Q: How does a small protein grip a surface where greasy, proline-rich loops lie among positively charged side chains? The target is a glyoxylase-like metal-dependent hydrolase (beta-lactamase superfamily II) from Actinomycetota.

Target sequence: MRQLAEGVFQLLGRPPHFMNAYLVDDVLVDAGTPAAGRRIVAQLRGRELAAHVVTHAHPDHFGSSHVVCEEFGIPLWAGADDAAAIETATPVPAAGWLPGLLAKGKMPPPHPVARRLVEGDQVGSFVVLDVPGHSPGHIALWRESDRTLLCGDVFFRLPKVSAPWNFLTFDVVRNHQAMRRLAALRPALVLFGHGKPLRDPDHLARVAAALPTPAGAE

Starting 68-residue minibinder: MPEAIIKILFLTIVIFPFIFKLDDDVDKNDPEFKEMREAFKEWVELVRKYEPDYFSSTDEDNEAFLSE

A model of the two together, with the target as the first chain:
């Protein structure tokens, strides 16, 4: 694991920085694809973990959640509006998403959601922000003391910082609102679901400023 | 930047684990694992050309993965 901030580590992935998972204090954030389980477990072995949190109910974020929660005997937490999709291992609704391709692949195992997170909840030293758009129950994690943001897939960095691609996004207009909200925080460190860490506090604001004007806002 | 190619390469890499299990047990000479590594190599080459600030002077993680 690579330390990025106080109590914040990025797990090594294959390939690097593509399907990111983080350790924040004693909480695992995201769990990659179903193929990532052994690699995640190996990096966390010998640690005392309190919980596993997923940013949203896409198969490349909760793919190994069942395996990790079983291995460490820890609960799974998720945003309230994504919890049912994780518990049933069914795709969240997404405009233009490729359900036919995932139907040929293996879906992640279902797992109970022990806690349905809402705005203002605590995950380690971080506060939960409810940021629906990319998925119905998407959450971000914010720590004001050092202005560290785990944004999940509200933004991509592949390699440019951008919105998540429309065909992967449940509600594009709502995700643009989430992007503007998170950009207004001017985070000193941004940790993505996909891409390398970003340490430019003005970068999200520049990306958000280039988004289409909201309907009825002139 | 060839954004369509960047997206295709990323999707190839993301879809691979859903088709081919046991990433830690994958034979390095397996044709499907090799295809994913070649897609990542091409992605890195395009990013270095069009978005050089994305990589720091110490991109050891990418080099380690590509040398497997």
């Amino acid at each position: 694991m690579r330390q990025l901030a106080e109590g914040v580590f990025q797990l090594l992935g294959r390939p690097p920085h593509f399907m990111n998972a983080y350790l924040v204090d004693d909480v695992l954030v995201d769990a990659g694809t179903p193929a990532a389980g052994r690699r995640i477990v190996a990096q966390l072995r010998g640690r005392e973990l309190a919980a596993h949190v997923v940013t949203h109910a896409h198969p490349d974020h909760f793919g190994s959640s069942h395996v990790v929660c079983e291995e460490f005997g820890i609960p799974l937490w998720a945003g309230a509006d994504d919890a049912a999709a994780i518990e049933t291992a069914t795709p969240v609704p997404a405009a233009g998403w490729l359900p036919g391709l995932l139907a040929k692949g293996k879906m992640p195992p279902p797992h109970p959601v022990a806690r349905r997170l809402v705005e203002g909840d605590q995950v380690g030293s971080f506060v939960v922000l409810d940021v629906p758009g990319h998925s119905p129950g998407h959450i971000a994690l914010w720590r004001e003391s050092d202005r560290t943001l785990l944004c999940g897939d509200v933004f991509f960095r592949l390699p440019k910082v951008s919105a998540p691609w429309n065909f992967l996004t449940f509600d594009v207009v709502r995700n643009h609102q989430a992007m503007r909200r998170l950009a207004a925080l001017r985070p000193a460190l941004v940790l993505f679901g996909h891409g390398k860490p970003l340490r430019d506090p003005d970068h999200l604001a520049r990306v958000a400023a280039a988004l289409p004007t909201p309907a009825g806002a002139e | 930047m060839p954004e369509a190619i960047i997206k295709i390469l990323f999707l190839t890499i993301v879809i691979f684990p859903f088709i081919f299990k046991l990433d830690d047990d994958v034979d390095k000479n397996d044709p499907e694992f090799k295809e994913m590594r070649e897609a990542f190599k091409e992605w890195v080459e395009l990013v270095r050309k069009y978005e050089p600030d994305y990589f720091s002077s110490t991109d050891e993680d990418n080099e380690a993965f590509l040398s497997e």

A: It has to cover nonpolar surface while accommodating the charges nearby. Every structure and binding effect here is computed, not measured. Each trial swaps binder residues in the baseline, the best design so far.

Q: Loop residue Thr58 has no stable target contact. True or false: Thr58Gly binds about as well as the baseline?

A: True, as predicted, so the baseline stays. Glycine finds no stable partner either.

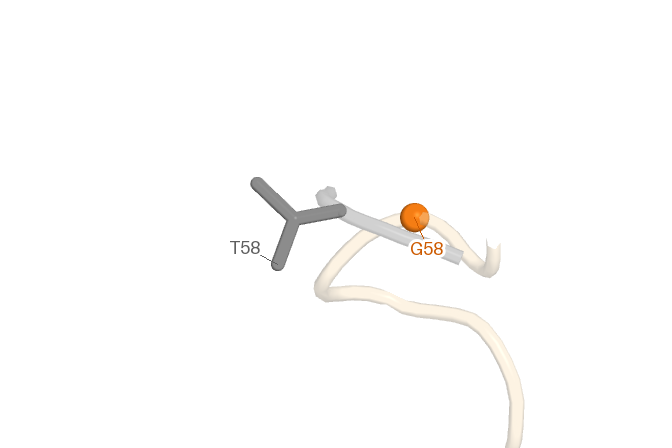
Thr58Gly, with the old side chain gray and the new orange; target residues, otherwise blue, are too distant to appear. Dashes in these pictures mark polar contacts in a single prediction; the description keeps to bonds found in a majority of the models.

Q: Val47, in helix 2, rests against target Pro159. Keep, cut or indifferent on Val47Trp?

A: Cut; predicted binding is far worse. No reliable pose emerges, perhaps because the indole cannot fit where valine does.

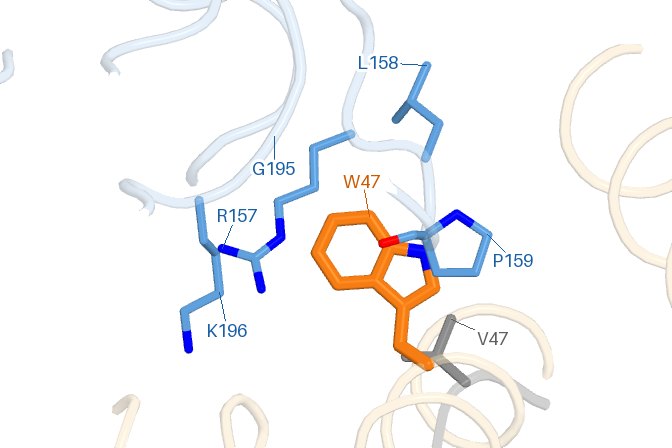
Val47Trp with target Arg157, Leu158 and Pro159.

Q: Phe16 in helix 1 and loop residues Ser57 and Thr58 lack stable contacts, while Ser56 grazes target Lys196. Should Phe16Ser/Ser56Gly/Ser57Glu/Thr58Gly improve the binder?

A: Yes, a large improvement is expected, and this becomes the baseline. Glu57 forms a salt bridge with target Arg199, Gly58 makes a backbone hydrogen bond to target His17, and Ser16 brushes target Met19. The pose shifts, setting binder Ile8, Leu9 and Thr12 against target Pro159, Trp165 and Leu158, respectively. This trial alone cannot apportion credit.

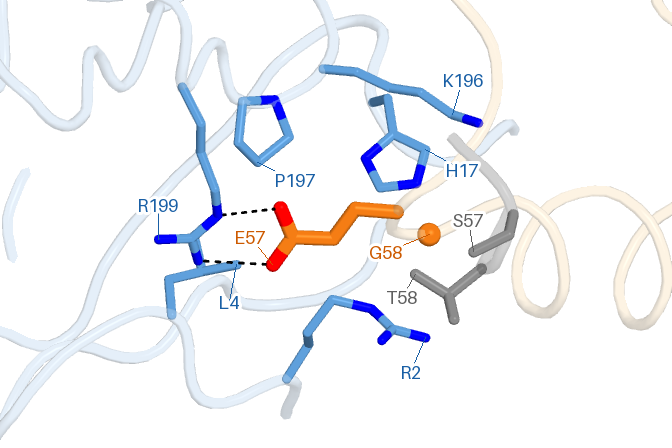
Ser57Glu and Thr58Gly with target His17, Lys196 and Arg199, the old binder overlaid on the new pose.

Q: Glu57 now pairs with target Arg199. Does reverting it, Glu57Ser, leave binding unchanged?

A: No, predicted binding falls. Serine holds no stable contact, and the pose shifts, undoing those three helix 1 contacts. The salt bridge probably helps position the binder.

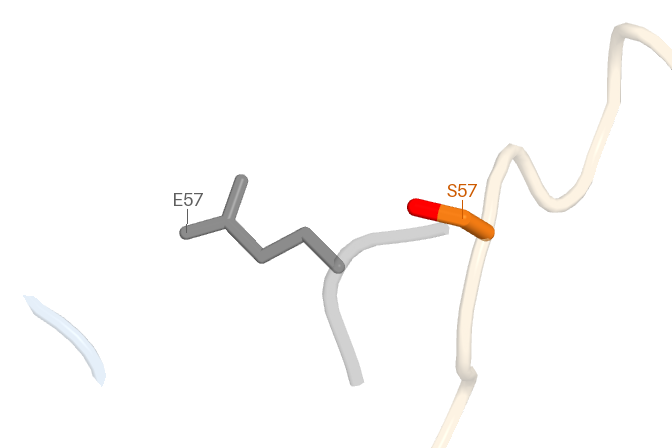
Glu57Ser, the old binder overlaid on the new pose.

Q: Loop residue Asp53 makes a backbone hydrogen bond to target Arg157. Imagine changing only Asp53Trp: how would affinity compare?

A: Modelled affinity is much lower. Trp53 finds no lasting partner and the pose moves. A bulky ring may disturb the loop shape that allows the bond.

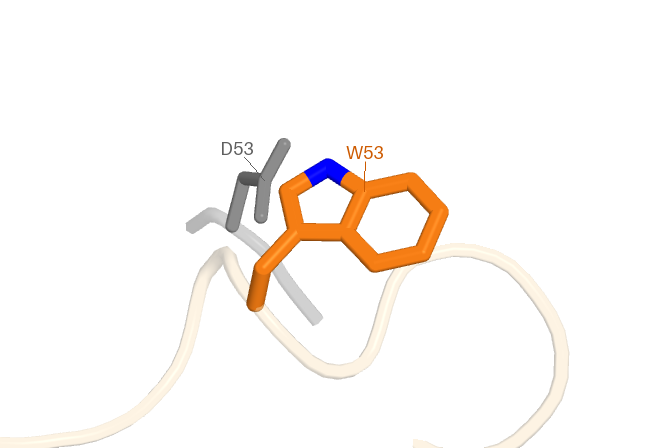
Asp53Trp, with no target residue near enough to draw.

Q: Glu57Asp retains the charge that pairs with target Arg199. True or false: it binds about like the baseline?

A: False; it is predicted to bind worse. Asp57 loses the bridge and only grazes target Lys196 in a shifted pose. Aspartate is one carbon shorter, so reach apparently matters alongside charge.

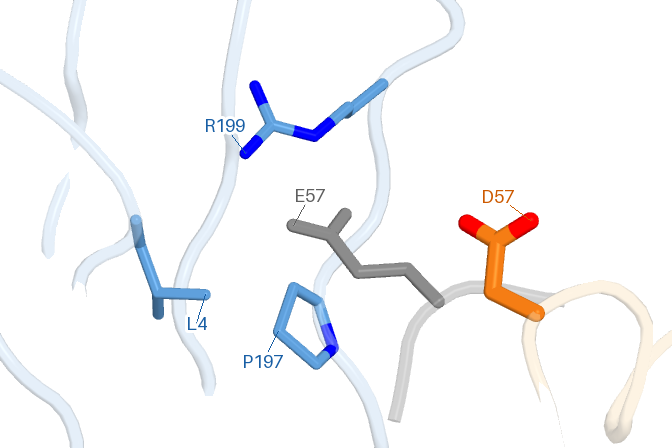
Glu57Asp with target Leu4, Pro197 and Arg199.

Q: Val14, in helix 1, has no consistent target contact. Your call on Val14Lys?

A: Keep; predicted binding improves, making this the baseline. Lys14 has no consistent contact either, although binder Asp23 gains a salt bridge with target Lys106. Direct contacts do not explain the gain.

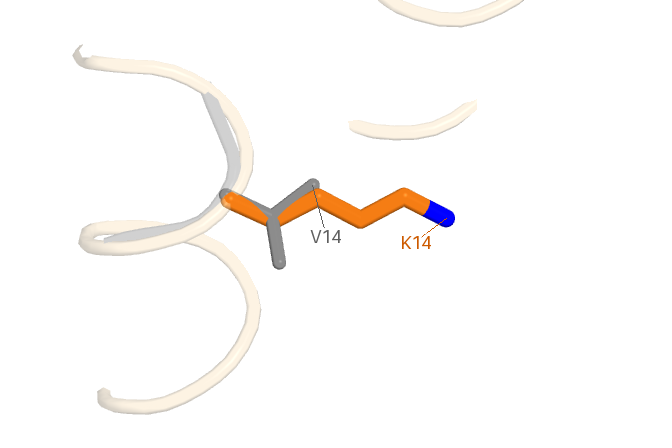
Val14Lys, with no target residue near enough to draw.

Q: Loop residue Asp25 and helix 3's Glu60 pair with target Arg38 and Arg2. Phe40, in helix 2, covers target Pro15, Pro16 and Phe18, and loop residue Glu51 touches target Pro159 and Lys160. Should Asp25Pro/Phe40Ala/Glu51Lys/Glu60Asn help?

A: No, expect a steep decline, with no dependable pose. Removing three acids and an aromatic ring plausibly costs both attraction and packing, but the effects cannot be separated.

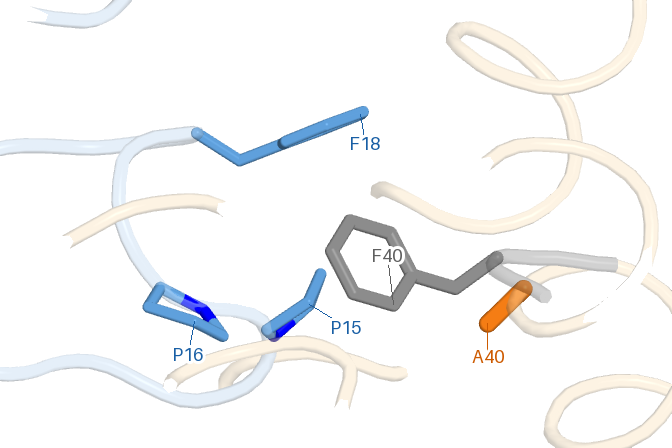
Phe40Ala with target Pro15, Pro16 and Phe18, the variant overlaid on the earlier pose.

Q: Ser16 brushes target Met19, while Asp25 and helix 3's Asp59 and Asp61 pair with target Arg38, Lys196 and Arg2. Does Ser16Tyr/Asp25Glu/Asp59Glu/Asp61Gln leave binding unchanged?

A: No, computed binding drops sharply. Both glutamates retain their bridges, but Gln61 loses its own. Tyr16 meets target Met19 and His194 and hydrogen-bonds to target Asp60. Lost charge or added bulk could be responsible; new contacts guarantee nothing.

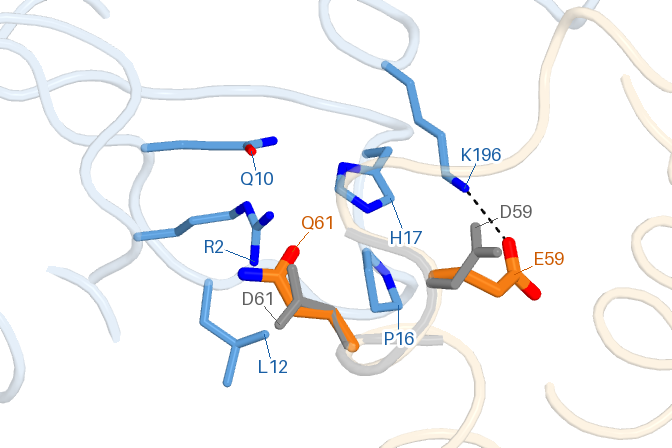
Asp61Gln and Asp59Glu with target Arg2, His17 and Lys196.

Q: In helix 1, Thr12 touches target Leu158 and Trp165, and Ile19 covers target Pro15, Phe18 and Met19. Glu51 lies against target Pro159, and helix 3's Asn62 grazes target Lys196. How would Thr12Leu/Ile19Phe/Glu51Phe/Asn62Asp compare?

A: Predicted affinity is comparable, so the baseline stands. Leu12 adds target Phe18, Phe19 adds target Arg14, and Asp62 pairs with target Lys196. Packing lost at binder Ile8, Ile13 and Ile15 may offset these gains.

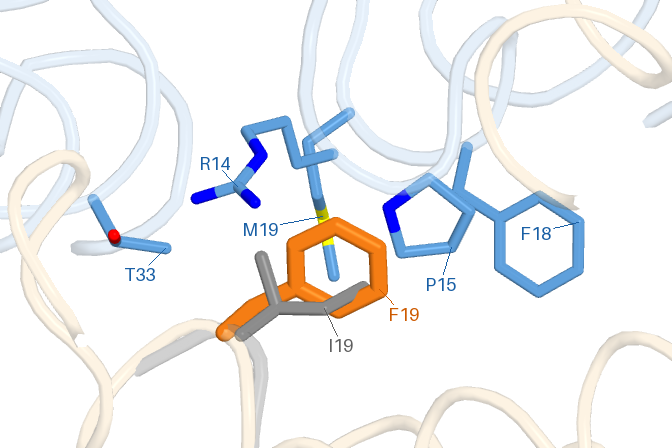
Ile19Phe with target Arg14, Pro15, Phe18 and Met19.

Q: Loop residue Asp24 pairs with target Arg39, Phe40 covers the target's Pro15 patch, Asp53 bonds to target Arg157, and Asn62 skims target Lys196. True or false: Asp24Ala/Phe40Ser/Asp53Pro/Asn62Glu roughly matches the baseline?

A: False; modelled binding is far worse, and the pose shifts. Ala24 and Pro53 lose their partners, and Ser40 retains only target Pro15. Together, these losses probably outweigh Glu62's new bridge to target Lys196.

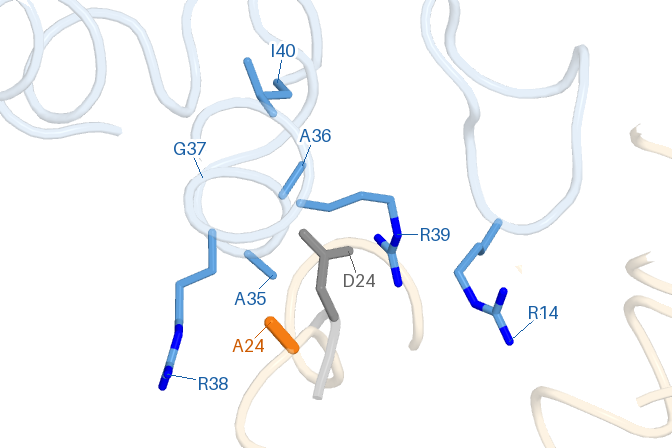
Asp24Ala with target Ala36, Arg38 and Arg39.

Q: Phe65, in helix 3, lies across target Arg14, Pro15 and Pro16. Keep, cut or indifferent on Phe65Asn?

A: Cut; predicted binding worsens greatly, with no reliable pose. Aromatic rings stack well on prolines, and a small polar amide is probably a poor substitute.

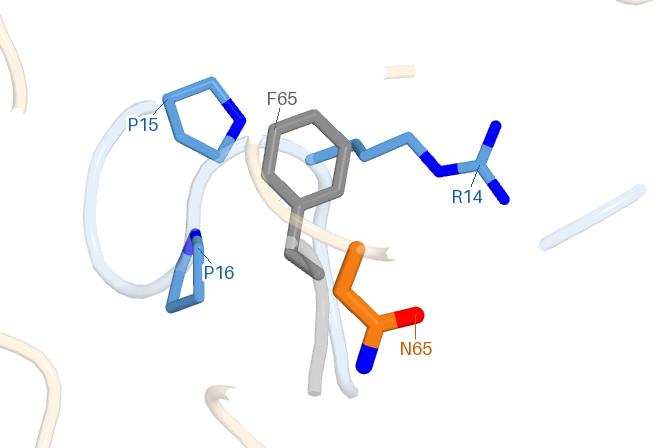
Phe65Asn with target Arg14, Pro15 and Pro16.

Q: Phe20, in helix 1, nestles among target Met19, Thr33, Pro59, Asp60, Pro99 and Gly100. Should we expect Phe20Asp to help?

A: No, expect a large decline. Asp20 retains only target Thr33. It likely pays twice, giving up packing and bringing negative charge near target Asp60.

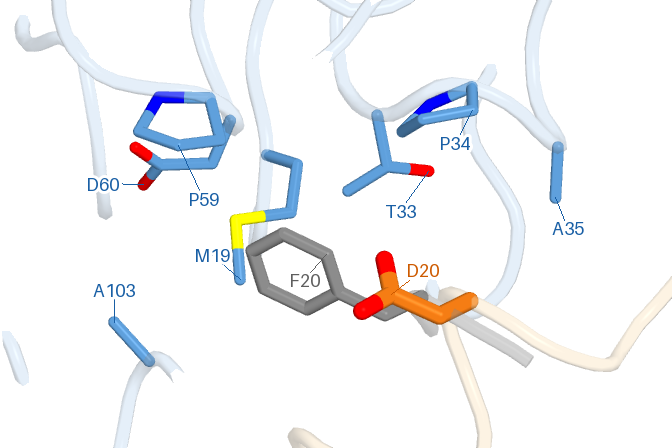
Phe20Asp with target Met19, Thr33, Pro59 and Asp60.

Q: With binder Lys14 in place, Glu57 still pairs with target Arg199. Does Glu57Ser leave binding unchanged now?

A: No, predicted binding falls again. Ser57 makes a backbone hydrogen bond to target Lys196, which apparently cannot replace the salt bridge.

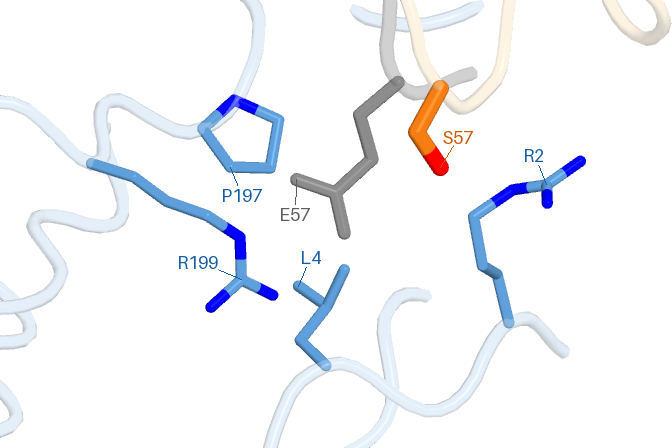
Glu57Ser with target Pro197 and Arg199.

Q: Return to Phe20, between target Met19 and Pro59. How would a version differing only by Phe20Thr compare?

A: Computed affinity is lower. Thr20 merely skims target Thr33, Ala35 and Leu101, and binder Ile19 loses its backbone bond to target Thr33. The penalty is milder than with aspartate, consistent with lost packing but no added charge.

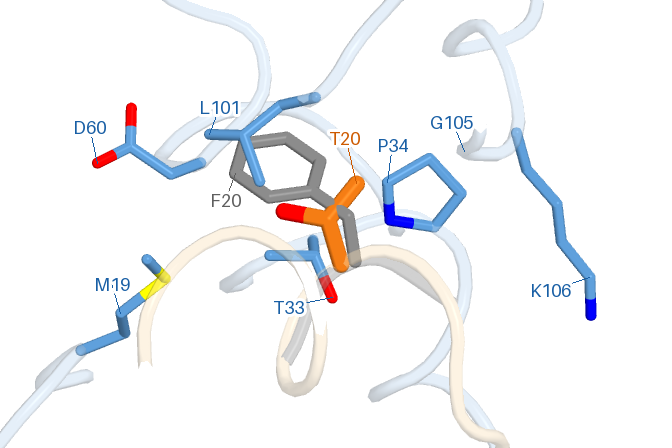
Phe20Thr with target Met19, Thr33 and Leu101.

Q: Pro17, in helix 1, touches target Ala103. True or false: Pro17Ala and the baseline bind about equally?

A: False; it is predicted to bind better and becomes the baseline. Ala17 just brushes target Lys104, and binder Val26 gains a backbone hydrogen bond to target Arg14, though other contacts go, including binder Asp23's salt bridge. Alanine may suit the helix better; the contacts alone do not settle it.

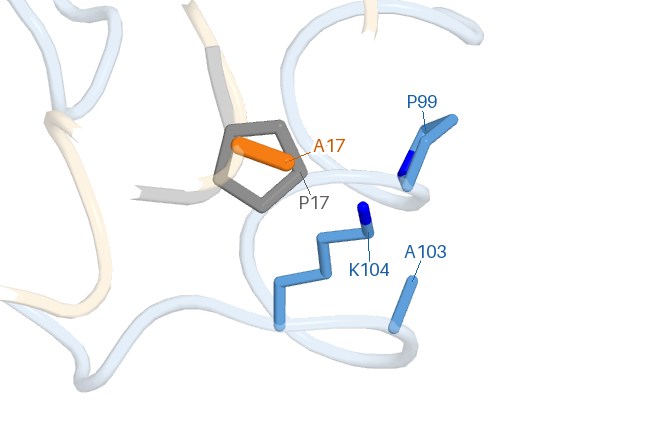
Pro17Ala with target Pro99, Ala103 and Lys104.

Q: Glu51 rests on target Pro159 and Lys160. Your call on Glu51Phe alone?

A: Indifferent; predicted binding is flat, so glutamate stays. Phe51 touches the same pair, suggesting that this contact needs no negative charge.

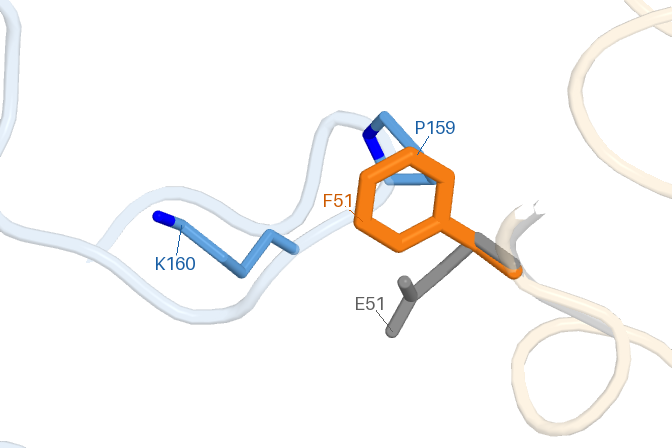
Glu51Phe with target Pro159 and Lys160.

Q: Leu9 touches target Trp165, loop residue Asp23 grazes target Ala35, and helix 2's Phe33 meets target Arg14, as does Phe65. Should Leu9His/Asp23Asn/Phe33His/Phe65Ile improve things?

A: No, expect a decline. Asn23 hydrogen-bonds to target Lys106, but His9 loses contact, His33 only skims target Arg14, and Ile65 retains just target Pro16. Reduced packing is a likely cause, though no single swap can be blamed.

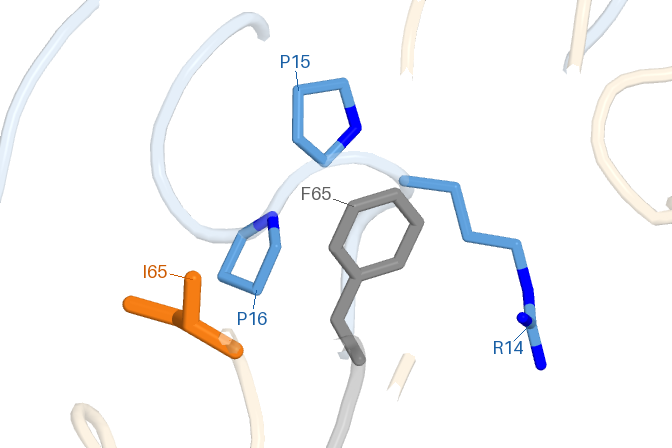
Phe65Ile with target Arg14, Pro15 and Pro16.

Q: Which design is best overall?

A: The one carrying Val14Lys/Phe16Ser/Pro17Ala/Ser56Gly/Ser57Glu/Thr58Gly. It is predicted to bind far better than the start, with a confidently modelled interface.

Final sequence: MPEAIIKILFLTIKISAFIFKLDDDVDKNDPEFKEMREAFKEWVELVRKYEPDYFGEGDEDNEAFLSE

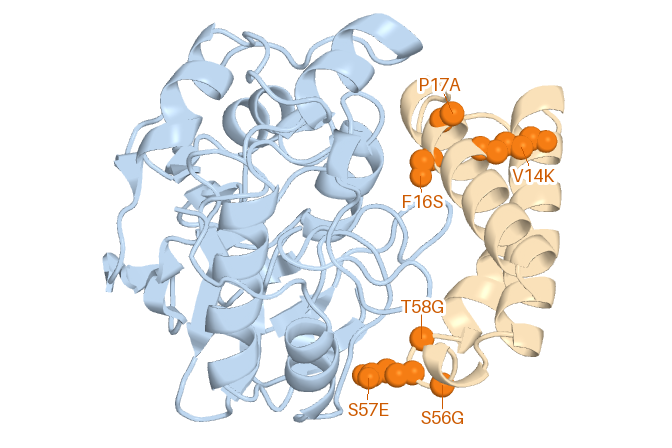
The final complex, target pale blue and binder pale orange, with side chains that differ from the start as orange spheres.

Q: What does this target want from a binder?

A: The predictions favor nonpolar packing bordered by acids. Binder Phe20 sits against target Met19 and Pro59, and Phe65 covers target Pro15 and Pro16; single swaps support large nonpolar rings at both. Binder Ile19 and Phe40 cover target Phe18, though their evidence comes from combined swaps. Binder Ile8, Leu9, Thr12, Trp43 and a compact Val47 line the target's Leu158, Pro159 and Trp165 surface.

Among the charges, binder position 57 favors glutamate, long enough to reach target Arg199. Binder Asp25 pairs with target Arg38, Asp59 with target Lys196, and Glu60 and Asp61 with target Arg2. Helix 1 does better with Lys14 and Ala17, while position 51 accepts glutamate or phenylalanine.

The predictions disfavor tryptophan at binder positions 47 and 53, small polar residues at 20 and 65, and serine or aspartate at 57.